Client: My target is the signal recognition particle protein Srp19 from a Candidatus Bathyarchaeota archaeon: MRKKRRLVFWPAYFESNNTRGEGRRVPKAQAIRSVSIGELYRAAEELELNPELKPSSAYTKKPWDRTGSVIVNKAKSKTLTTTEIASRIRSNRSKR

My starting binder is this nanobody: EVQLVESGGGLVQAGGSLRLSCVASGITLEDAFLAWYRQPPGNERDWVATIYKEKLYYADSVKGRFTVSRDNAKNTLYLQMNSLEPEDTATYYCWDYDERIWGQGTLVTVSS

The two are predicted to dock like this:
């Protein structure tokens, strides 16, 4: 029996300006201000998650934010993957 | 300050070709995460294509007909549109995913 598992990530998951009701999925201390889909994609790429971009999708609670989403194959739990992506985005920002 | 300026739009007959340009300032395109979008008259903006480094993504409706490229020396993104159809009629926009800015758009009209 084979199971195809994909994980979907939105920039809103990582956004420090979002409440959890608005879609934040990490603690505020681990969140990032003004996260872009590009940063999310780059972080997933660098973590070797082989990301796929879905640029036509808009988060329905924020339709003015045309962010898109990133899809990866599940290798680890969504919680762990979310934490690793957040950490990578923060690390990449410190190199700017 | 980042700016994106599209050009190259016009009137073209079905089956024809056009090349659109998006000139960027304030960023270096080589590392930029960029897209082309289009807005048909009276409709929402639709994604067309995305480029990041060597990675290219195309909407199914344009795959095989449209090609994205860039010229880093001119800091310009291109959209080569071949085999144009009337449903390709739209205002075409350049989009920067990181800066989250649009250009002003360039109109493409494809006549039957």
């Amino acid at each position: 029996m084979r199971k195809k598992r994909r994980l979907v990530f939105w920039p809103a998951y990582f956004e420090s300006n979002n409440t959890r009701g608005e879609g934040r999925r990490v603690p505020k201390a681990q969140a990032i201000r003004s996260v872009s889909i590009g940063e999310l994609y780059r972080a997933a790429e660098e973590l070797e998650l082989n990301p796929e971009l879905k640029p036509s999708s808009a988060y329905t609670k924020k339709p003015w934010d045309r962010t898109g989403s990133v899809i990866v194959n599940k290798a680890k739990s969504k919680t762990l993957t979310t934490t690793e992506i957040a950490s990578r985005i923060r690390s990449n920002r410190s190199k700017r | 300050e980042v700016q994106l300026v599209e050009s190259g739009g016009g009137l073209v007959q079905a089956g024809g070709s056009l090349r659109l340009s998006c000139v960027a300032s304030g960023i270096t395109l080589e590392d930029a995460f960029l897209a082309w979008y289009r807005q048909p008259p009276g409709n929402e903006r639709d994604w067309v294509a995305t480029i990041y480094k060597e990675k290219l993504y195309y909407a199914d409706s344009v795959k095989g007909r449209f090609t994205v490229s860039r010229d880093n020396a001119k800091n310009t993104l291109y959209l080569q549109m071949n085999s144009l159809e009337p449903e390709d009629t739209a205002t075409y926009y350049c989009w920067d995913y990181d800066e989250r800015i649009w250009g002003q758009g360039t109109l493409v009209t494809v006549s039957s």

Where do they meet?

Consultant: The structures and binding changes here are all computed predictions, with no lab measurement behind them. Numbering runs sequentially along each chain, without an antibody scheme. The nanobody covers a target helix carrying I37, G38, Y41, R42 and E45, the loop just before it, and nearby L53, P55 and S56. All three of its CDR loops contribute, as does framework W47. Each step is compared with the parent, the best design so far.

Client: The first step is Y to W at position 57 with E to N at position 99. Y57, in CDR2, hydrogen-bonds to target Y41 and rests against it and L53; E99, in CDR3, has no lasting contact. Should I prioritize this pair?

Consultant: Yes, predicted binding rises, and this becomes the parent. W57 gives up the hydrogen bond and lies on target L53 and P55, while N99 stays free. The larger ring may suit that nonpolar patch, though removing a negative charge could also matter.

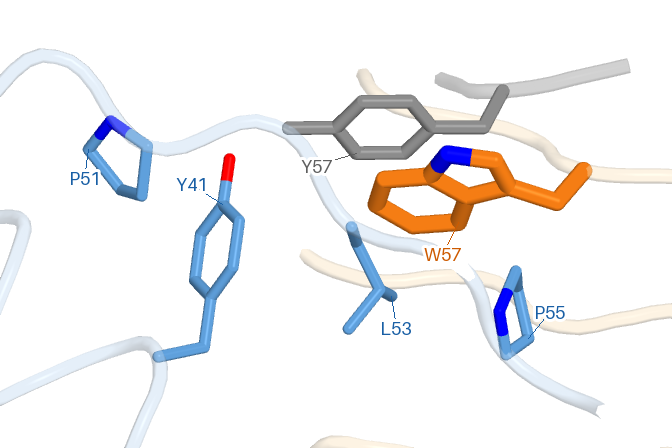
Y to W at position 57 near target Y41, L53 and P55, with the old side chain gray, the new one orange and target residues blue. Each close-up shows one of several predicted models, with close polar atoms joined by dashes; some don't hold up in repeat predictions, and the text doesn't count them.

Client: Next is R to K at position 100, where the CDR3 arginine hydrogen-bonds to the backbone of target V35. Does that make a better or a worse binder?

Consultant: A better one, as modelled, so it is carried forward. K100 keeps that bond, adds one to target S34 and leans on S36. The slimmer lysine probably fits this loop more closely.

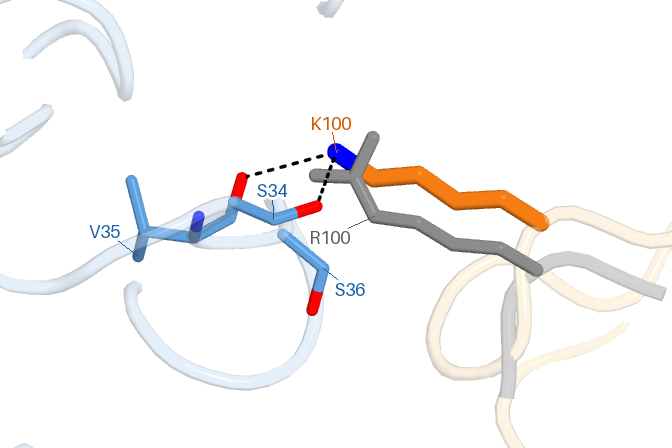
R to K at position 100, beside target S34, V35 and S36.

Client: F33, in CDR1, sits against target G38, Y41 and L53. Is F to P at position 33 a gain-of-binding edit?

Consultant: No, it loses a great deal of predicted binding. P33 reaches only target G38, the binder shifts, and its D31 and Y52 let go of target R42. Despite new contacts elsewhere, proline seems too short to fill the space, and may also distort the loop.

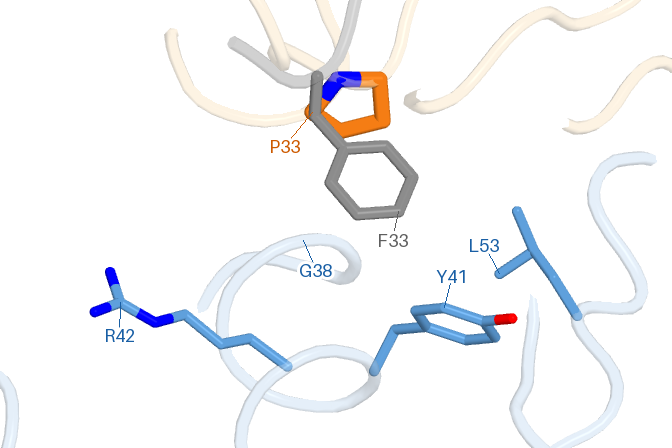
F to P at position 33, with target G38, Y41, R42 and L53.

Client: Take Y to F at position 97 with D to S at position 98, both in CDR3. Y97 rests on target I37; D98 hydrogen-bonds to target S36 and forms a salt bridge with R42. Where does this land relative to the parent?

Consultant: Far below it in the predictions. F97 still meets target I37, but S98 only grazes S36 and R42. The lost salt bridge is the likelier cause, though neither edit is tested alone.

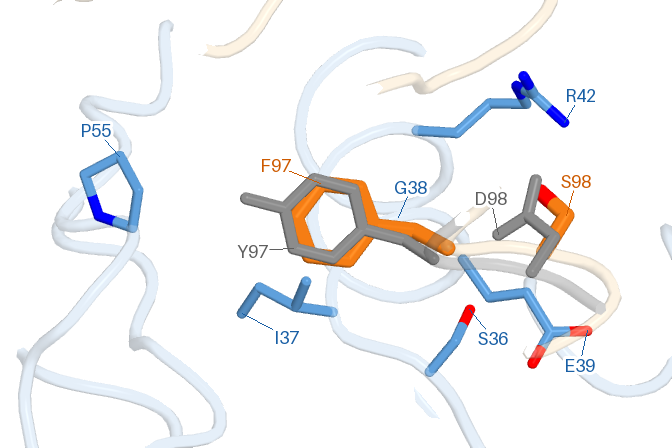
Y to F at position 97 and D to S at position 98, near target S36, I37 and R42.

Client: Should I prioritize F to K at position 33 with Y to W at position 52? F33 covers target G38, Y41 and L53, while Y52, in CDR2, lies against target Y41 and R42 and hydrogen-bonds to R42.

Consultant: No, expected binding falls steeply. No reliable pose emerges, so there are no contacts to read. A charge in a nonpolar spot or a bulkier ring at 52 could each be responsible.

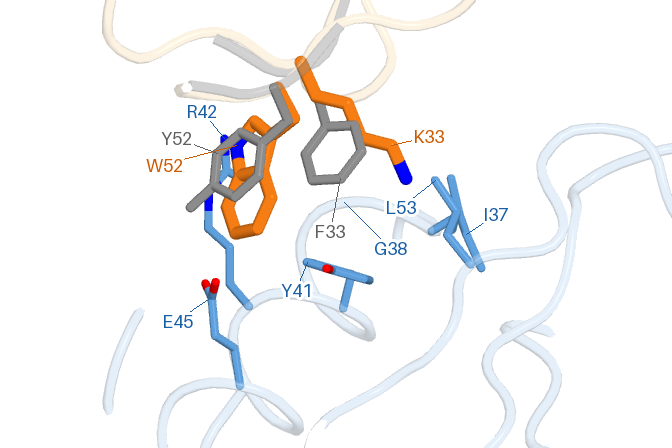
F to K at position 33 and Y to W at position 52, laid onto the parent's pose near target Y41, R42 and L53.

Client: What about F to W at position 33, on that same patch, with Y to F at position 97, which rests on target I37? Better or worse?

Consultant: Much worse, by prediction, and the binder's placement is uncertain. F97 allowed a pose earlier, so I suspect tryptophan crowds position 33.

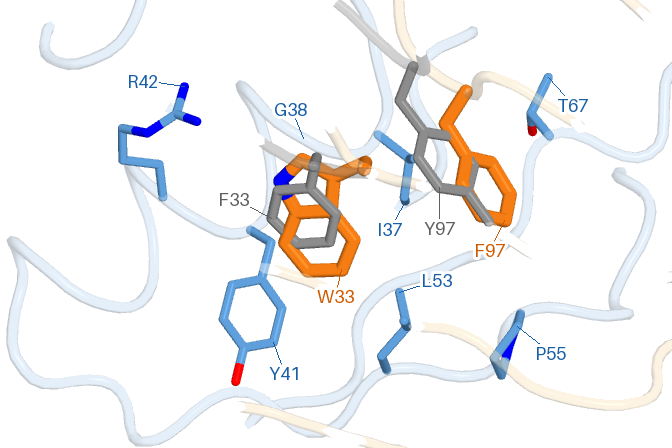
F to W at position 33 and Y to F at position 97, with target I37, G38, Y41 and L53.

Client: Does F to M at position 33 alone gain binding, given the ring's contacts with target G38, Y41 and L53?

Consultant: No, predicted binding is about neutral, and the parent stays. M33 touches the same residues, which suggests that a nonpolar side chain of suitable size can stand in for the ring.

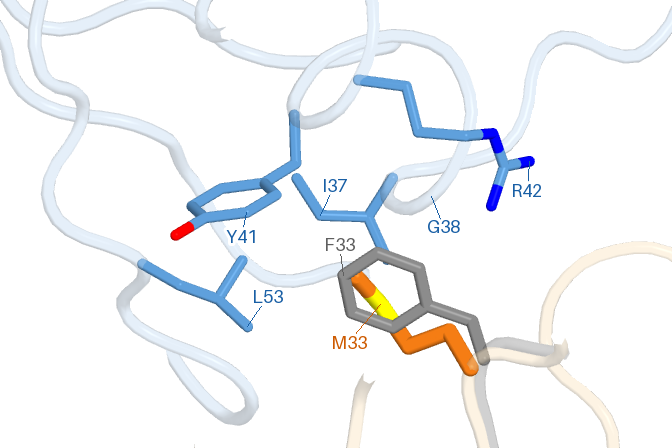
F to M at position 33, against target G38, Y41 and L53.

Client: Now W to S at position 57 with K to H at position 100. In the parent, W57 spans target Y41, L53 and P55, and K100 holds target S34, V35 and S36. Where does the variant land?

Consultant: Far below the parent, with no dependable predicted pose. Serine removes a broad nonpolar surface, and histidine lacks lysine's reach and steady charge. Either loss could matter.

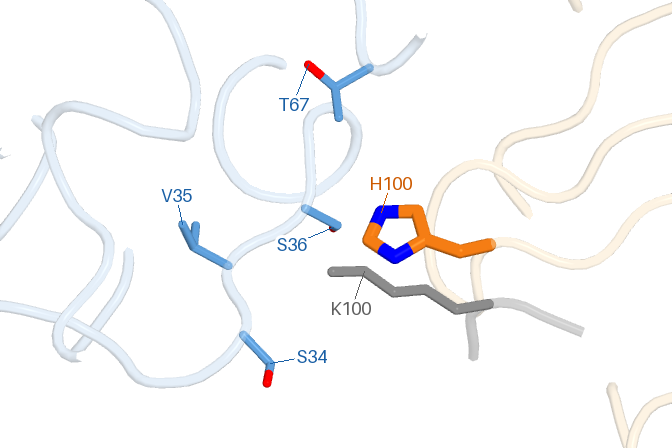
K to H at position 100, near target S34, V35 and S36.

Client: Should I prioritize F to Y at position 33 with K to N at position 100? Those residues meet the target's G38, Y41 and L53 patch and its S34 to S36 loop, respectively.

Consultant: No, computed binding drops sharply, and the pose is unresolved. The added hydroxyl may fit poorly, or asparagine may fall short of the loop; the pair cannot tell us which.

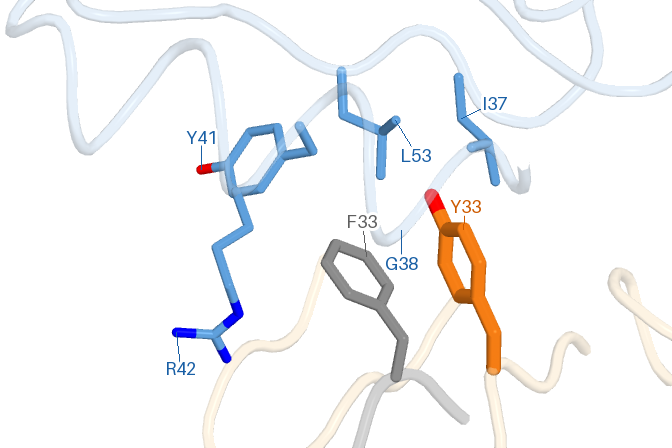
F to Y at position 33, with target G38, Y41 and L53.

Client: Consider T to S at position 50 with D to E at position 98. T50, in CDR2, just brushes target L53 and P55; D98 bonds to target S36 and R42. Is that a better or a worse binder?

Consultant: Neither; it is predicted to stay comparable, so the parent remains. S50 makes no steady contact. E98 trades the bond to target S36 for contact with E39 and keeps the R42 salt bridge. Binder D31 also pairs with target R42, and binder Y52 reaches target E45. Gains and losses may cancel.

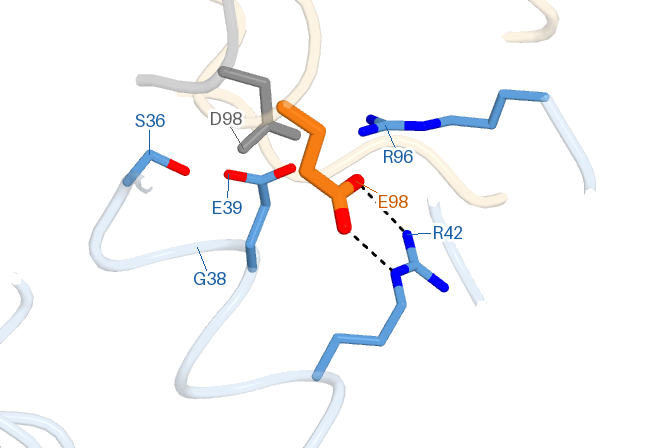
D to E at position 98, near target S36, E39 and R42.

Client: Is A to N at position 32 with W to Y at position 57 a gain-of-binding variant? A32, in CDR1, hardly touches target R42, and W57 covers target Y41, L53 and P55.

Consultant: No, the predicted loss is large. N32 remains marginal, and Y57 keeps only target L53. Binder K55 loses its bonds to target Y41 and E45, though binder K53 picks up E45. The smaller ring may explain part of this, but N32 could also disturb its loop.

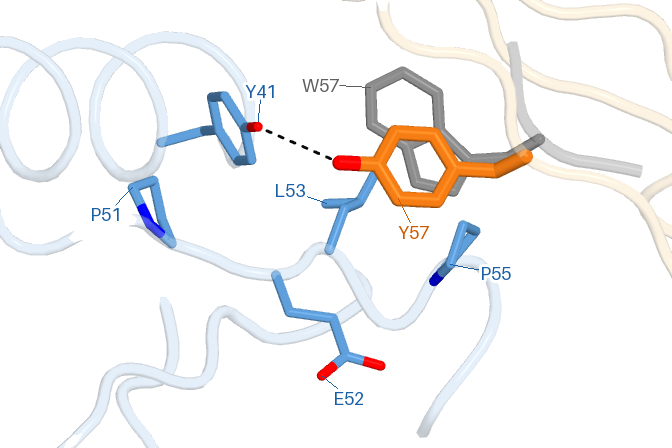
W to Y at position 57, beside target Y41, L53 and P55.

Client: Where does F to E at position 33 with D to Y at position 98 land? F33 occupies the nonpolar patch by target L53, and D98 bonds to target S36 and R42.

Consultant: Far below the parent, as computed, with no trustworthy pose. The pair puts a charge on a nonpolar surface and removes a partner for target R42, both plausibly costly.

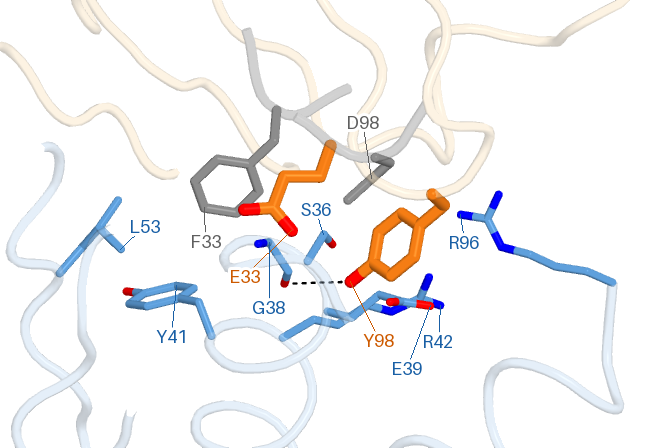
F to E at position 33 and D to Y at position 98, near target S36, Y41, R42 and L53.

Client: T28, in CDR1, has no stable contact with the target. Should I prioritize T to S at position 28?

Consultant: No particular reason; predicted binding is essentially unchanged, and the parent stays. S28 is also clear of the target, so the lost methyl group probably matters little.

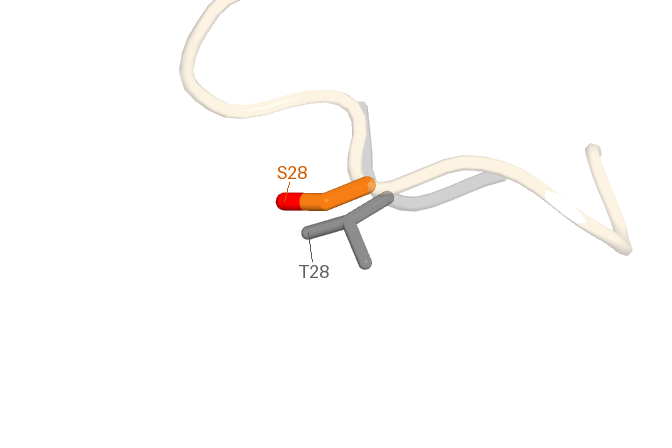
T to S at position 28, with no target residue close enough to draw.

Client: Suppose T to S at position 28, away from the target, comes with D to E at position 98, which bonds to target S36 and R42. Better or worse?

Consultant: Better in the predictions, and this is the new parent. E98 lies against target G38, E39 and R42, forms salt bridges with R42 and R96, and adds a backbone hydrogen bond with R96. The contacts of binder D31 with target R42 and binder Y52 with target E45 reappear, while binder K55 loses its E45 bridge. Since S28 alone is neutral, glutamate's longer reach is the likely benefit. Its earlier pairing with S50 lacked the R96 bridge and brought no gain, so context seems to matter.

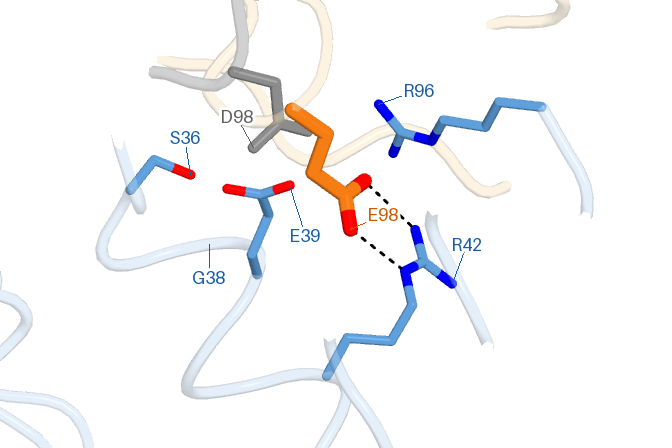
D to E at position 98, with target G38, E39, R42 and R96.

Client: On this parent, does A to N at position 32 with W to Y at position 57 gain binding? A32 still skims target R42, and W57 spans target Y41, L53 and P55.

Consultant: No, it again loses heavily in predicted binding. N32 has no steady contact, and Y57 touches target L53 and P55 but misses Y41. Binder Y97 and E98 also lose some contacts. The repeat counts against the pair without separating its edits.

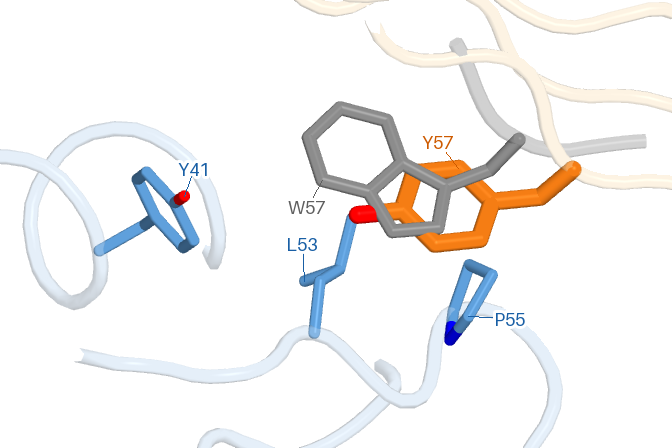
W to Y at position 57, near target Y41, L53 and P55.

Client: Next is Y to F at position 52 with Y to L at position 97. Y52 lies against target Y41, R42 and E45, hydrogen-bonding to the latter two. Y97 rests on target I37 and G38, with a backbone hydrogen bond to S36. Where does this land?

Consultant: Below the parent, by prediction. F52 still touches target Y41 and R42 but loses both hydrogen bonds. L97 keeps target S36 and I37, while binder K100 loses its salt bridge to target E39. The missing hydroxyl at 52 is a plausible cause, though L97 may contribute.

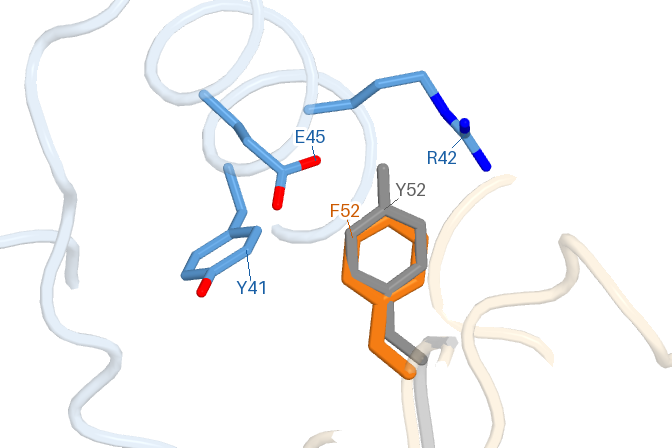
Y to F at position 52, with target Y41, R42 and E45.

Client: Should I prioritize E to D at position 98 with N to Y at position 99? E98 bridges target R42 and R96, and N99 only brushes R96.

Consultant: No, expected binding falls. D98 returns to target S36 and R42 without reaching R96, and Y99 finds no steady partner. Binder D31 loses its salt bridge to target R42, and binder Y52 loses target E45. That fits a preference for the longer acid, although Y99 may share the blame.

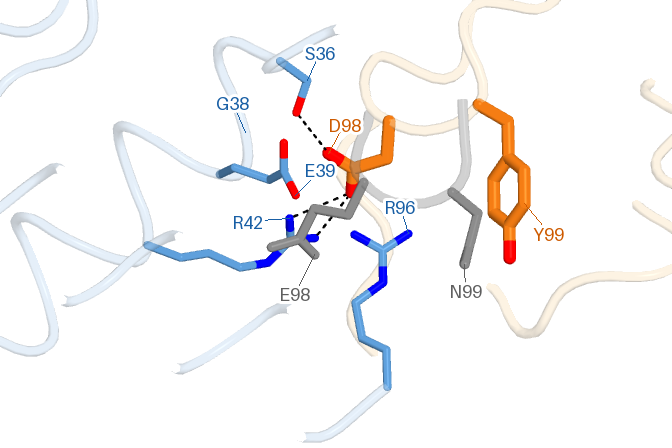
E to D at position 98 and N to Y at position 99, near target S36, R42 and R96.

Client: Which design is best overall?

Consultant: The one carrying S28, W57, E98, N99 and K100, which is predicted to bind far better than the start, with a confidently modelled interface: EVQLVESGGGLVQAGGSLRLSCVASGISLEDAFLAWYRQPPGNERDWVATIYKEKLWYADSVKGRFTVSRDNAKNTLYLQMNSLEPEDTATYYCWDYENKIWGQGTLVTVSS

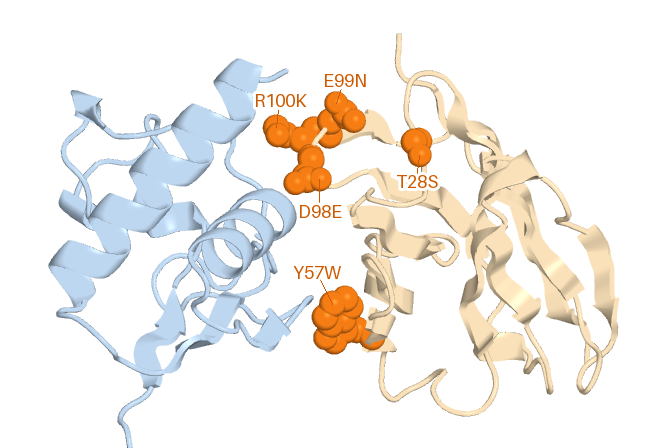
The whole final complex, with the target pale blue, the binder pale orange and the side chains that differ from the start as orange spheres.

Client: So what does this target want from a binder?

Consultant: The predictions favor nonpolar cover over target Y41, L53 and P55, with polar partners alongside. On the binder, that means a medium-sized nonpolar residue at 33, phenylalanine or methionine, and tryptophan at 57, with W47 beside target P55 and Y97 on target I37. They favor an acid at binder 98, preferably a glutamate reaching target R42 and R96, with binder D31 also pairing with R42. Tyrosine at binder 52 can bond to both target R42 and E45, and lysine suits binder 100, beside the target's S34 loop.

They argue against proline at binder 33. With less certainty, because those edits come in pairs, they also discourage charged or larger residues there, shrinking 57 or 100, asparagine at 32, and losing the acid at 98 or the hydroxyl at 52.